# A minibinder for a peptidase C39-like protein

A phenylalanine on one of the target's helices lies at the heart of this site, ringed by asparagines, with a lysine and a tyrosine on a nearby strand. The target is a peptidase C39-like protein from Thermoanaerobacteraceae, possibly a single domain of it, and the binder is a 79-residue miniprotein. All structures and outcomes here are computed; none is measured experimentally.

Target sequence: MIYYWDSHGYPNLVTTETSNQVIEKLATYMGTDSSGSTNVFNIIPGTIQYIKSKGYTNFDGYNLNPPTYYDIRNEIDNSRPLLLSVIGHPTYKNHTMTCVGYEYTTELGQITEKYVIVHDTWSSTPADVYITFDGTFKYADIFIP

Starting binder: SDYLLRDRRNFLATARRYRDAGEDISEQAEINAVLFAGAADRWADQFPADWPDYRRLLEELYEVTGEPGFADLAARFRQ

This is the structural model for those sequences.
Amino acid sequence: MIYYWDSHGYPNLVTTETSNQVIEKLATYMGTDSSGSTNVFNIIPGTIQYIKSKGYTNFDGYNLNPPTYYDIRNEIDNSRPLLLSVIGHPTYKNHTMTCVGYEYTTELGQITEKYVIVHDTWSSTPADVYITFDGTFKYADIFIP
Amino acid sequence: SDYLLRDRRNFLATARRYRDAGEDISEQAEINAVLFAGAADRWADQFPADWPDYRRLLEELYEVTGEPGFADLAARFRQ
Repeated sequence: MIYYWDSHGYPNLVTTETSNQVIEKLATYMGTDSSGSTNVFNIIPGTIQYIKSKGYTNFDGYNLNPPTYYDIRNEIDNSRPLLLSVIGHPTYKNHTMTCVGYEYTTELGQITEKYVIVHDTWSSTPADVYITFDGTFKYADIFIP
Repeated sequence: SDYLLRDRRNFLATARRYRDAGEDISEQAEINAVLFAGAADRWADQFPADWPDYRRLLEELYEVTGEPGFADLAARFRQ
């Protein structure tokens, strides 16, 4: 997420930091615990604090709990990535991922399969991973540059 | 800041829509109650002027969803 906005009009979001330093700063602002767990409701305020520390004071954000597929399509259609968090997902368990796209199928004018396209941060998966959108998608964090 | 209030208002609106549509929100409500409590531990003492609004929203969430965690959390914001 931070690197996306750094490359799309906000060039000072990463200045002298390594990737590990960005992760450490974000974890501090979000209150990430020693096990690496973060309360999803702390992500927006913590990320905004990081962005403010880099001189960008007009970013805002909100959490949808839960999101609808339509909410996700609306953000992607406006060229805005968002964060999606799953709880109890069969593969990802409890995990937060960057959503960068969507794809769906229709039959007889009805949506039959709903996918989100994510960066799951797993080294063993492709950069763009397709995941079925379902009831395990409990949270979306939406940023307003 | 007002993020704590905003997240609760968003869920209250959603919970009312589910109730009006006859849809079940109980799983989301149970998880949200736990996470709202944890977020309050981090932020709520920084914004004591907001405590009456936190309490009111949590009492409304308990009324709409039946989730006892919202009532428990609302008690933490009593003056």

That phenylalanine is the target's Phe41, initially met by binder Asp7, Leu35 and Phe36. The binder's first helix also reaches target Asp60, Asn63 and Asn65, while its second runs from target Lys138 to Asn42. Every mutation is in the binder. Each variant is built on and compared with the reference, the top-ranking design at that point.

## Asn32→Leu and Leu35→Asn

Swapping these two second-helix residues greatly reduces predicted binding. In the reference, Asn32 hydrogen-bonds to target Asn65 and Tyr139, while Leu35 rests against target Asn39, Phe41 and Tyr139. The variant cannot be placed reliably, but plausibly both positions are mismatched: leucine has no side-chain hydrogen bonds to offer, and asparagine covers aromatic rings poorly.

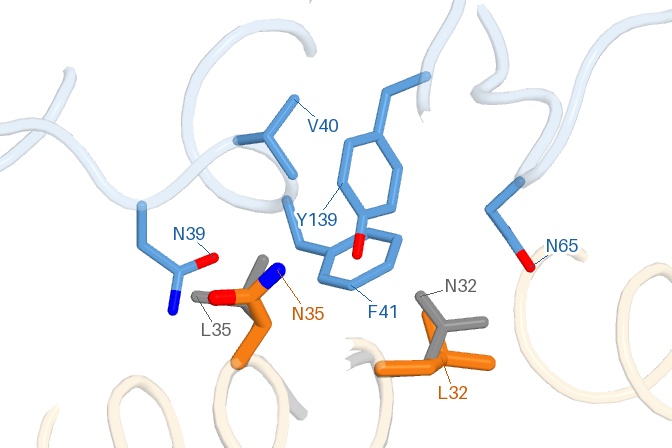
Asn32→Leu and Leu35→Asn overlaid on the earlier pose near target Phe41, Asn65 and Tyr139, with old side chains gray, new ones orange and target residues blue. Throughout, dashed lines are the polar contacts of just the one model drawn; the text follows the consensus of the predictions, so the two can differ.

## Gln28→Phe and Leu35→Ala

This second-helix pair ranks far worse. Gln28 lies along target Asn65, Pro66 and Lys138 and hydrogen-bonds to the lysine's backbone. A phenyl ring cannot make that bond, and alanine lacks Leu35's nonpolar bulk. Either could matter, though no trustworthy pose emerges.

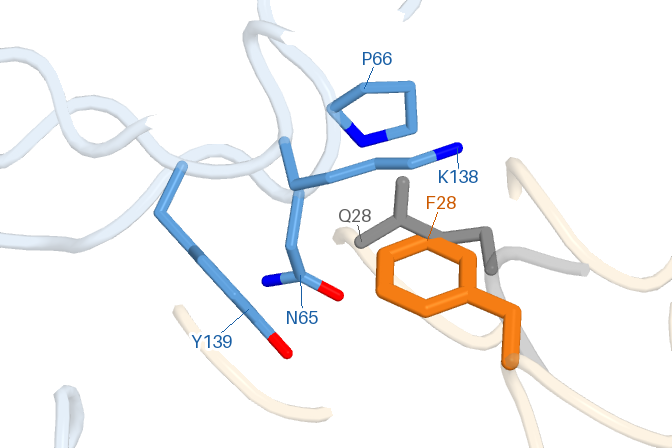
Gln28→Phe beside target Asn65, Pro66, Lys138 and Tyr139.

## Glu27→Arg and Ile31→Leu

Predicted affinity falls steeply with these mutations, a turn apart on the second helix. Glu27 forms a salt bridge with target Lys138, and Ile31 grazes target Ile87, Lys138 and Tyr139. The new pose is uncertain, but arginine would put like charges together, a likely penalty.

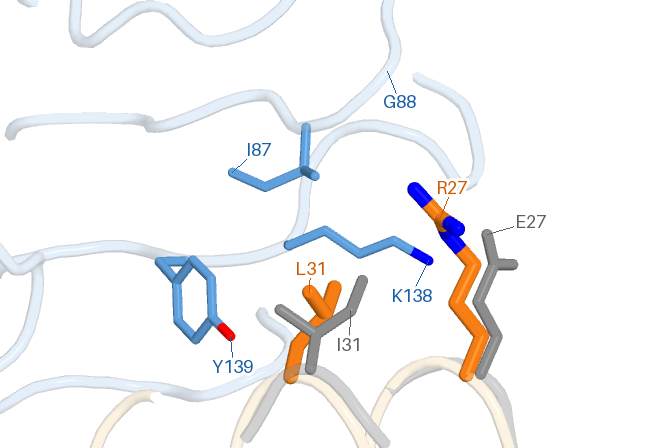
Glu27→Arg and Ile31→Leu overlaid on the earlier pose near target Ile87, Lys138 and Tyr139.

## Asp7→Glu and Asn10→Tyr

With these first-helix mutations, the modelled interaction gets weaker. Asp7 touches target Phe41 and bonds through its backbone to target Asn65, while Asn10 bonds to the backbone of target Asn63. Larger side chains may fit this spot poorly, although the variant's placement is too doubtful to tell.

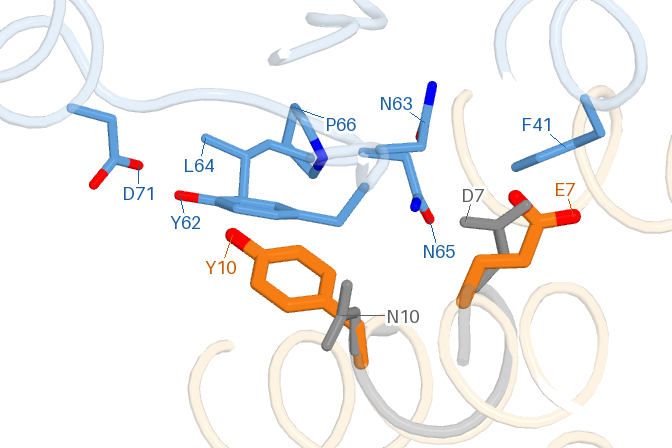
Asp7→Glu and Asn10→Tyr near target Phe41, Asn63 and Asn65.

## Phe11→Pro and Ala39→Glu

The pair is predicted to destabilize the complex severely. Phe11 leans on target Asn65 from the first helix, and Ala39 skims target Asn39, Phe41 and Asn42 from the second. No dependable pose results. Proline may distort the helix, and glutamate may crowd a charge against Phe41.

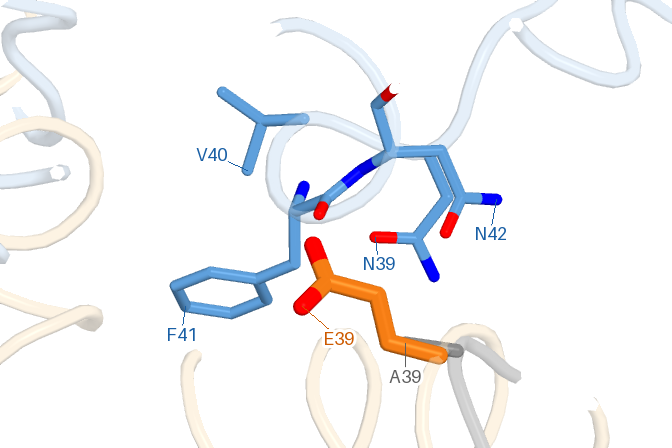
Ala39→Glu overlaid on the earlier pose near target Asn39, Phe41 and Asn42.

## Asn32→Gln and Phe36→Leu

Predicted binding is sharply reduced by these second-helix mutations. Glutamine keeps the amide that Asn32 presents to target Asn65 and Tyr139 but moves it outward, while leucine removes the ring that meets target Phe41. The binder's position becomes unclear, so a need for precise length and shape is only an inference.

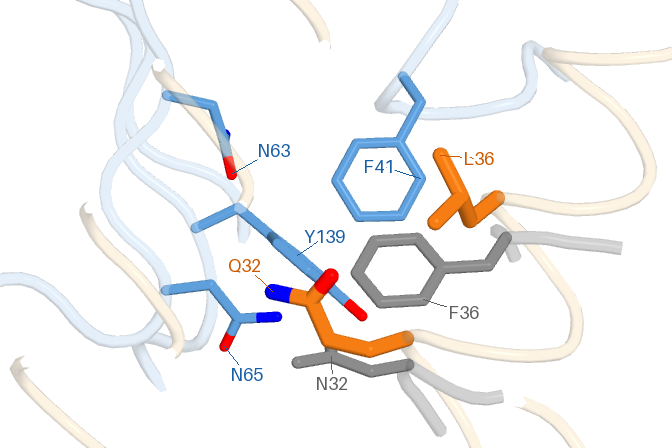
Asn32→Gln and Phe36→Leu near target Phe41, Asn65 and Tyr139.

## Ser1→Met and Asn32→Asp

This variant ranks better and becomes the reference. Residue 1, at the binder's tip, has no lasting target contact in either form. Asp32 retains a hydrogen bond to target Asn65 and now touches target Phe41, though Asn32's bonds to target Tyr139 and the Asn65 backbone disappear.

Elsewhere, binder Tyr18 reaches target Pro66 and binder Ile31 settles against target Lys138. Binder Asp7 switches its hydrogen bond from target Asn65 to Asn63, and binder Asn10 loses its own. Aspartate may suit the site by keeping asparagine's size while accepting hydrogen bonds strongly, but its effect is not separated from Met1's.

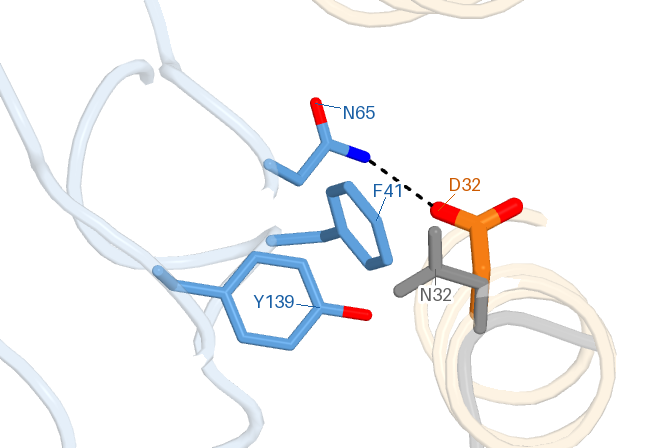
Asn32→Asp beside target Phe41, Asn65 and Tyr139.

## Arg6→Lys and Phe36→Lys

The modelled interaction gets much weaker with these lysines, and no reliable pose remains. Arg6, on the first helix, pairs with target Asp60 and bonds to the backbone of target Gly61. Lysine preserves the charge but may not bridge both. At position 36, it offers target Phe41 a flexible, charged chain in place of a ring.

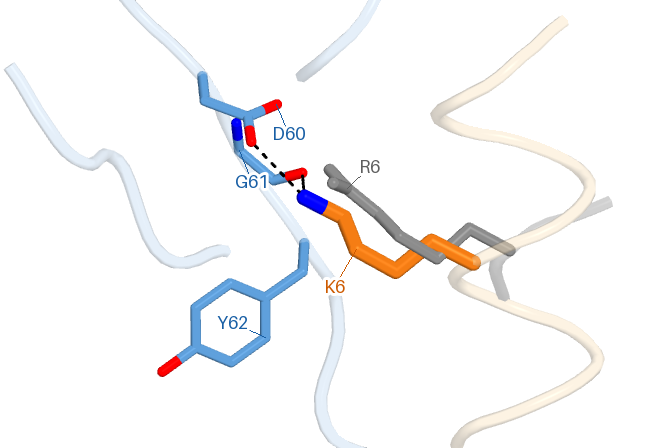
Arg6→Lys near target Asp60, Gly61 and Tyr62.

## Phe36→Ile and Arg42→Asn

Predicted affinity falls for this second-helix pair. Ile36 still meets target Phe41. Arg42, however, reaches the backbone of target Thr28 and Tyr29, whereas the shorter asparagine touches only the target's own Asn42. Binder Tyr18 also leaves target Pro66. Losing arginine's long-reaching hydrogen bonds probably contributes.

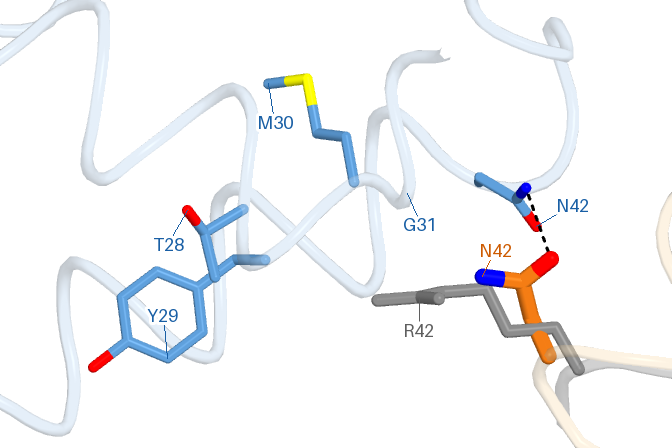
Arg42→Asn near target Thr28, Tyr29, Gly31 and Asn42.

## Gln28→Glu and Ile31→Leu

Together, these second-helix mutations rank far worse. Glu28 gains a salt bridge to target Lys138 but gives up glutamine's backbone hydrogen bond and its contacts with target Asn65 and Pro66. Leu31 keeps target Ile87 and loses Lys138. Unlike an amide, a carboxylate cannot donate to a backbone carbonyl, and the new charge pair apparently does not cover the losses.

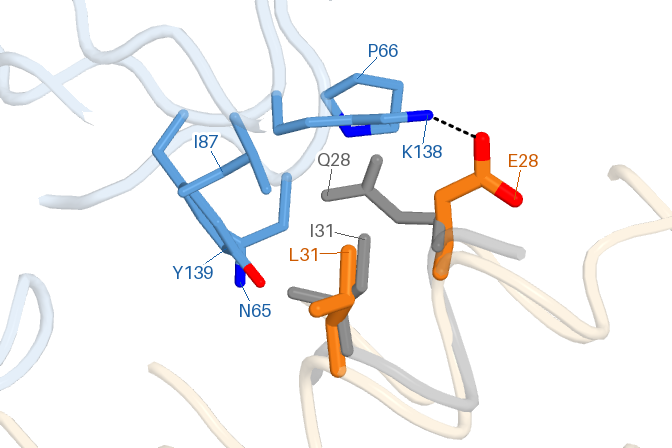
Gln28→Glu and Ile31→Leu among target Asn65, Pro66, Ile87, Lys138 and Tyr139.

## Phe11→Ile and Phe36→Leu

Replacing both rings greatly reduces predicted binding. Ile11 keeps target Asn65 and adds target Phe41, which Leu36 also still touches. Neighbors shift, with binder Asp32 leaving Phe41 and binder Tyr3 leaving target Ile44. The contacts do not clearly explain so large a drop, though flat rings may fit here more closely than branched chains.

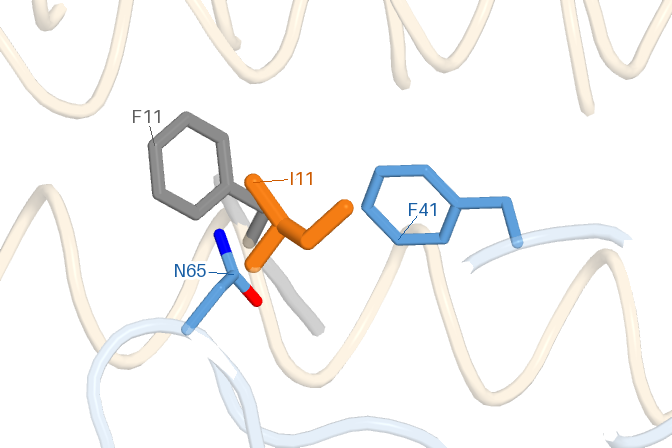
Phe11→Ile beside target Phe41 and Asn65.

## Gln28→Asp and Arg42→Asp

Two aspartates on the second helix are predicted to destabilize the complex strongly. Asp28 trades glutamine's broad contact for a salt bridge to target Lys138. Asp42 bonds to target Asn42 but abandons the backbone of target Thr28 and Tyr29. Both seem too short for the original interactions, and neither is a hydrogen-bond donor.

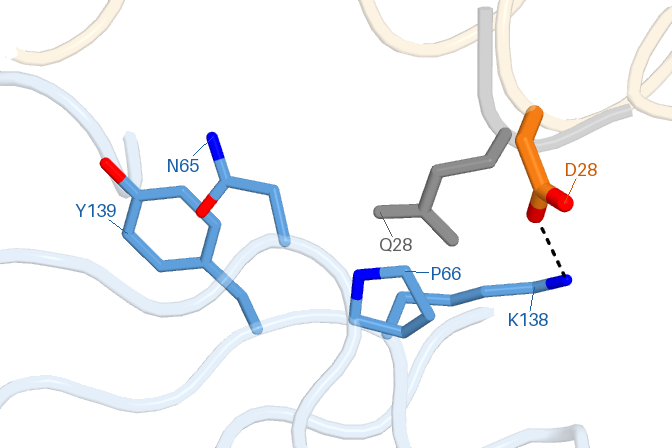
Gln28→Asp near target Asn65, Pro66, Lys138 and Tyr139.

## Glu27→Ile and Leu35→Phe

Predicted affinity drops a long way with this second-helix pair. Ile27 only brushes target Lys138, so the salt bridge is gone. Phe35 keeps leucine's partners and adds target Val40 and Ile87, while binder Asp32 and Ala39 lose target Phe41. The ring may displace its neighbors, or the lost charge pair may simply outweigh the extra contact.

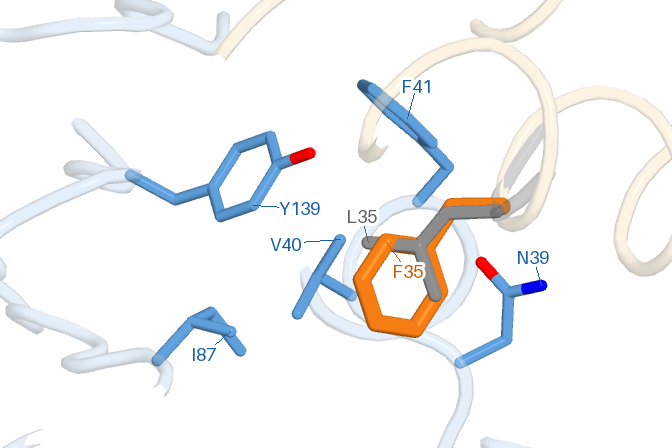
Leu35→Phe among target Asn39, Val40, Phe41, Ile87 and Tyr139.

## Asp7→Glu and Gly38→Leu

This combination, one mutation in each helix, ranks far worse. Glu7 still touches target Phe41 and Asn63 but lacks aspartate's hydrogen bond to the latter, perhaps because it overshoots. Leu38, like glycine, hardly reaches target Asn39. These modest contact changes leave the size of the decline unexplained.

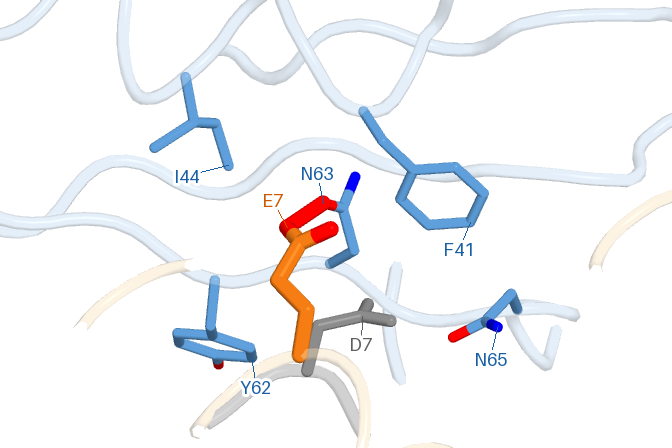
Asp7→Glu near target Phe41, Asn63 and Asn65.

## Phe11→Tyr and Arg42→Asp

The modelled interaction weakens drastically here, and the binder's placement is unreliable. Tyrosine adds a hydroxyl to the ring beside target Asn65. Aspartate puts a short, negative side chain where Arg42 bonds to the backbone of target Thr28 and Tyr29. Since that loss alone might suffice, little can be concluded about Tyr11.

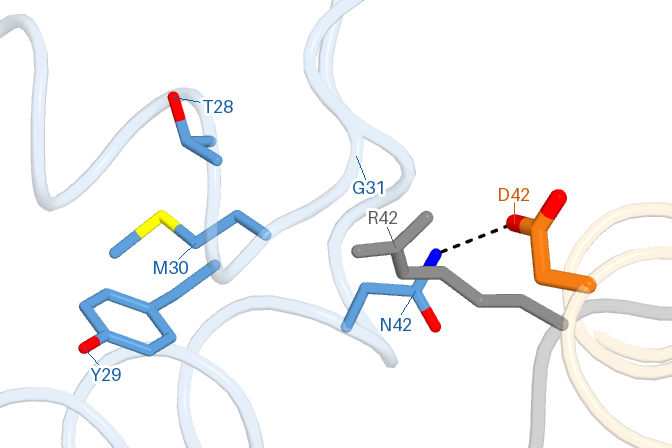
Arg42→Asp near target Thr28, Tyr29, Gly31 and Asn42.

## Val34→Pro and Phe47→His

Predicted binding is improved, and both mutations join the reference. Neither position, 34 in the second helix or 47 in the following loop, holds a target contact before or after. Binder Ile31 gains target Tyr139 and binder Tyr3 bonds to target Asn63, while binder Asp7 and Ala39 lose target Phe41. Proline might subtly reshape the helix, but the contacts give no clear cause.

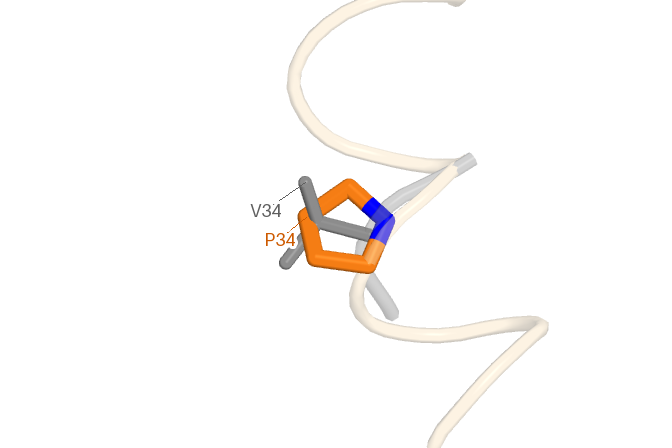
Val34→Pro, with no target residue close enough to draw.

## Arg9→Glu and Ala44→Ser

Predicted affinity rises with this pair, which is carried forward. Position 9 in the first helix and position 44 in the second stay clear of the target. Binder Tyr3 moves its hydrogen bond from target Asn63 to Asp60, Asp7 regains target Phe41, and Arg42 picks up a bond to the target's Thr28 backbone. The benefit is presumably indirect and cannot be assigned to either mutation.

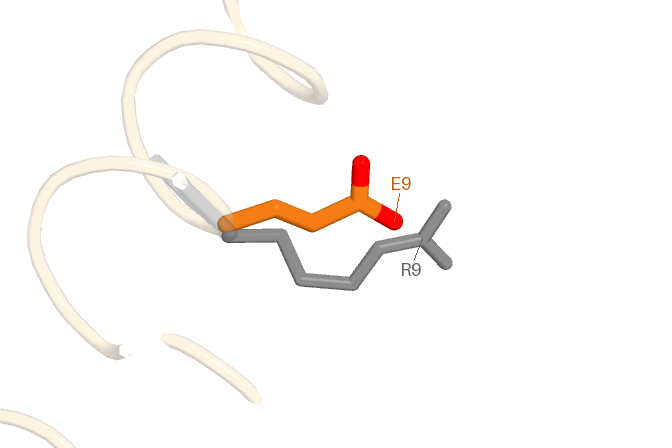
Arg9→Glu, with no target residue near enough to show.

## Gln28→Leu and Ile31→Glu

These second-helix mutations are predicted to destabilize the complex greatly. Leu28 loses the hydrogen bond to target Lys138's backbone and only skims the surrounding residues. Glu31 gives up isoleucine's close fit against target Lys138 and Tyr139, and binder Glu27's salt bridge also breaks. This patch appears to prefer the original arrangement, polar at 28 and nonpolar at 31.

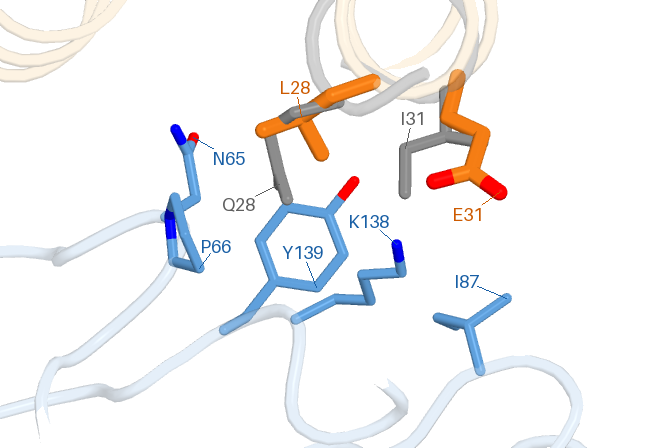
Gln28→Leu and Ile31→Glu near target Asn65, Pro66, Ile87, Lys138 and Tyr139.

## Asp7→Met and Phe11→Ala

This first-helix pair ranks far worse. Met7 keeps neither aspartate's contact with target Phe41 nor its hydrogen bond to target Asn63. Ala11 loses what is by now only a light touch on target Asn65. Binder Tyr3 leaves target Ile44 and Asp60, while binder Asp2 finds target Lys52, suggesting that the helix slips into a less favorable position.

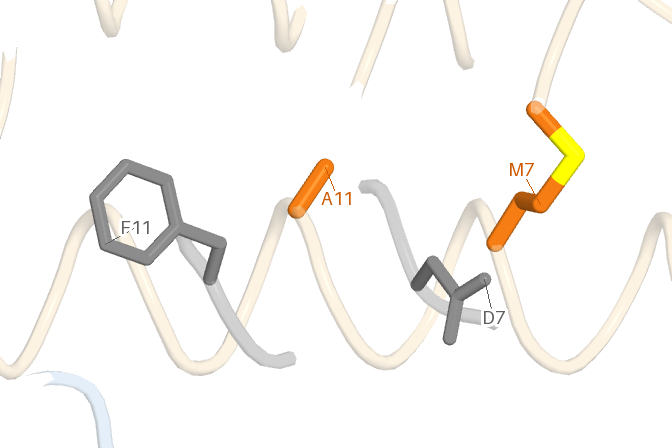
Asp7→Met and Phe11→Ala, with the old binder overlaid on the new pose and no target residue close enough to draw.

## The resulting design

The best design carries Ser1→Met, Arg9→Glu, Asn32→Asp, Val34→Pro, Ala44→Ser and Phe47→His. It ranks far better than the start, and its interface is predicted with confidence. Among the mutated residues, only Asp32 contacts the target, now touching Phe41 and Tyr139 and hydrogen-bonding to Asn65 and Tyr139.

Final binder: MDYLLRDRENFLATARRYRDAGEDISEQAEIDAPLFAGAADRWSDQHPADWPDYRRLLEELYEVTGEPGFADLAARFRQ

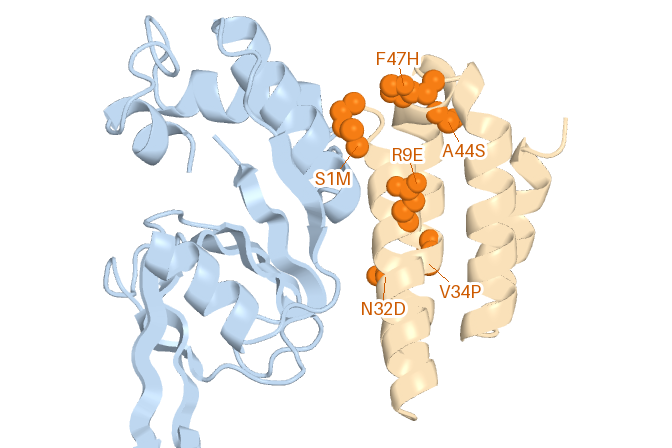
The whole final complex, with the target pale blue, the binder pale orange and side chains that differ from the start as orange spheres.

## What this target wants

Because mutations come in pairs, preferences at single positions are inferences. Around target Phe41 and Tyr139, the predictions favor a medium-sized nonpolar Leu35, an aromatic Phe36 and a short hydrogen-bond acceptor, Asp32. At target Lys138, they favor an acidic Glu27 for the charge, the Gln28 amide for the backbone and a nonpolar Ile31 alongside.

On the binder's first helix, they favor Arg6 against target Asp60 and Gly61, a short Asp7 at target Asn63, and keeping Phe11. Binder Arg42 supplies a long hydrogen-bond donor to the backbone of target Thr28 and Tyr29. Binder Tyr3, Tyr18 and Trp43 add aromatic contact, but alternatives to them are untested.

The predictions argue against losing the acid at 27, replacing the amide at 28, shortening Arg42, lengthening residue 7 or 32, and removing the ring at 36. Even conservative swaps and added salt bridges appear in variants that rank worse. The favored designs preserve the size and shape of the contacting side chains and vary positions away from the interface.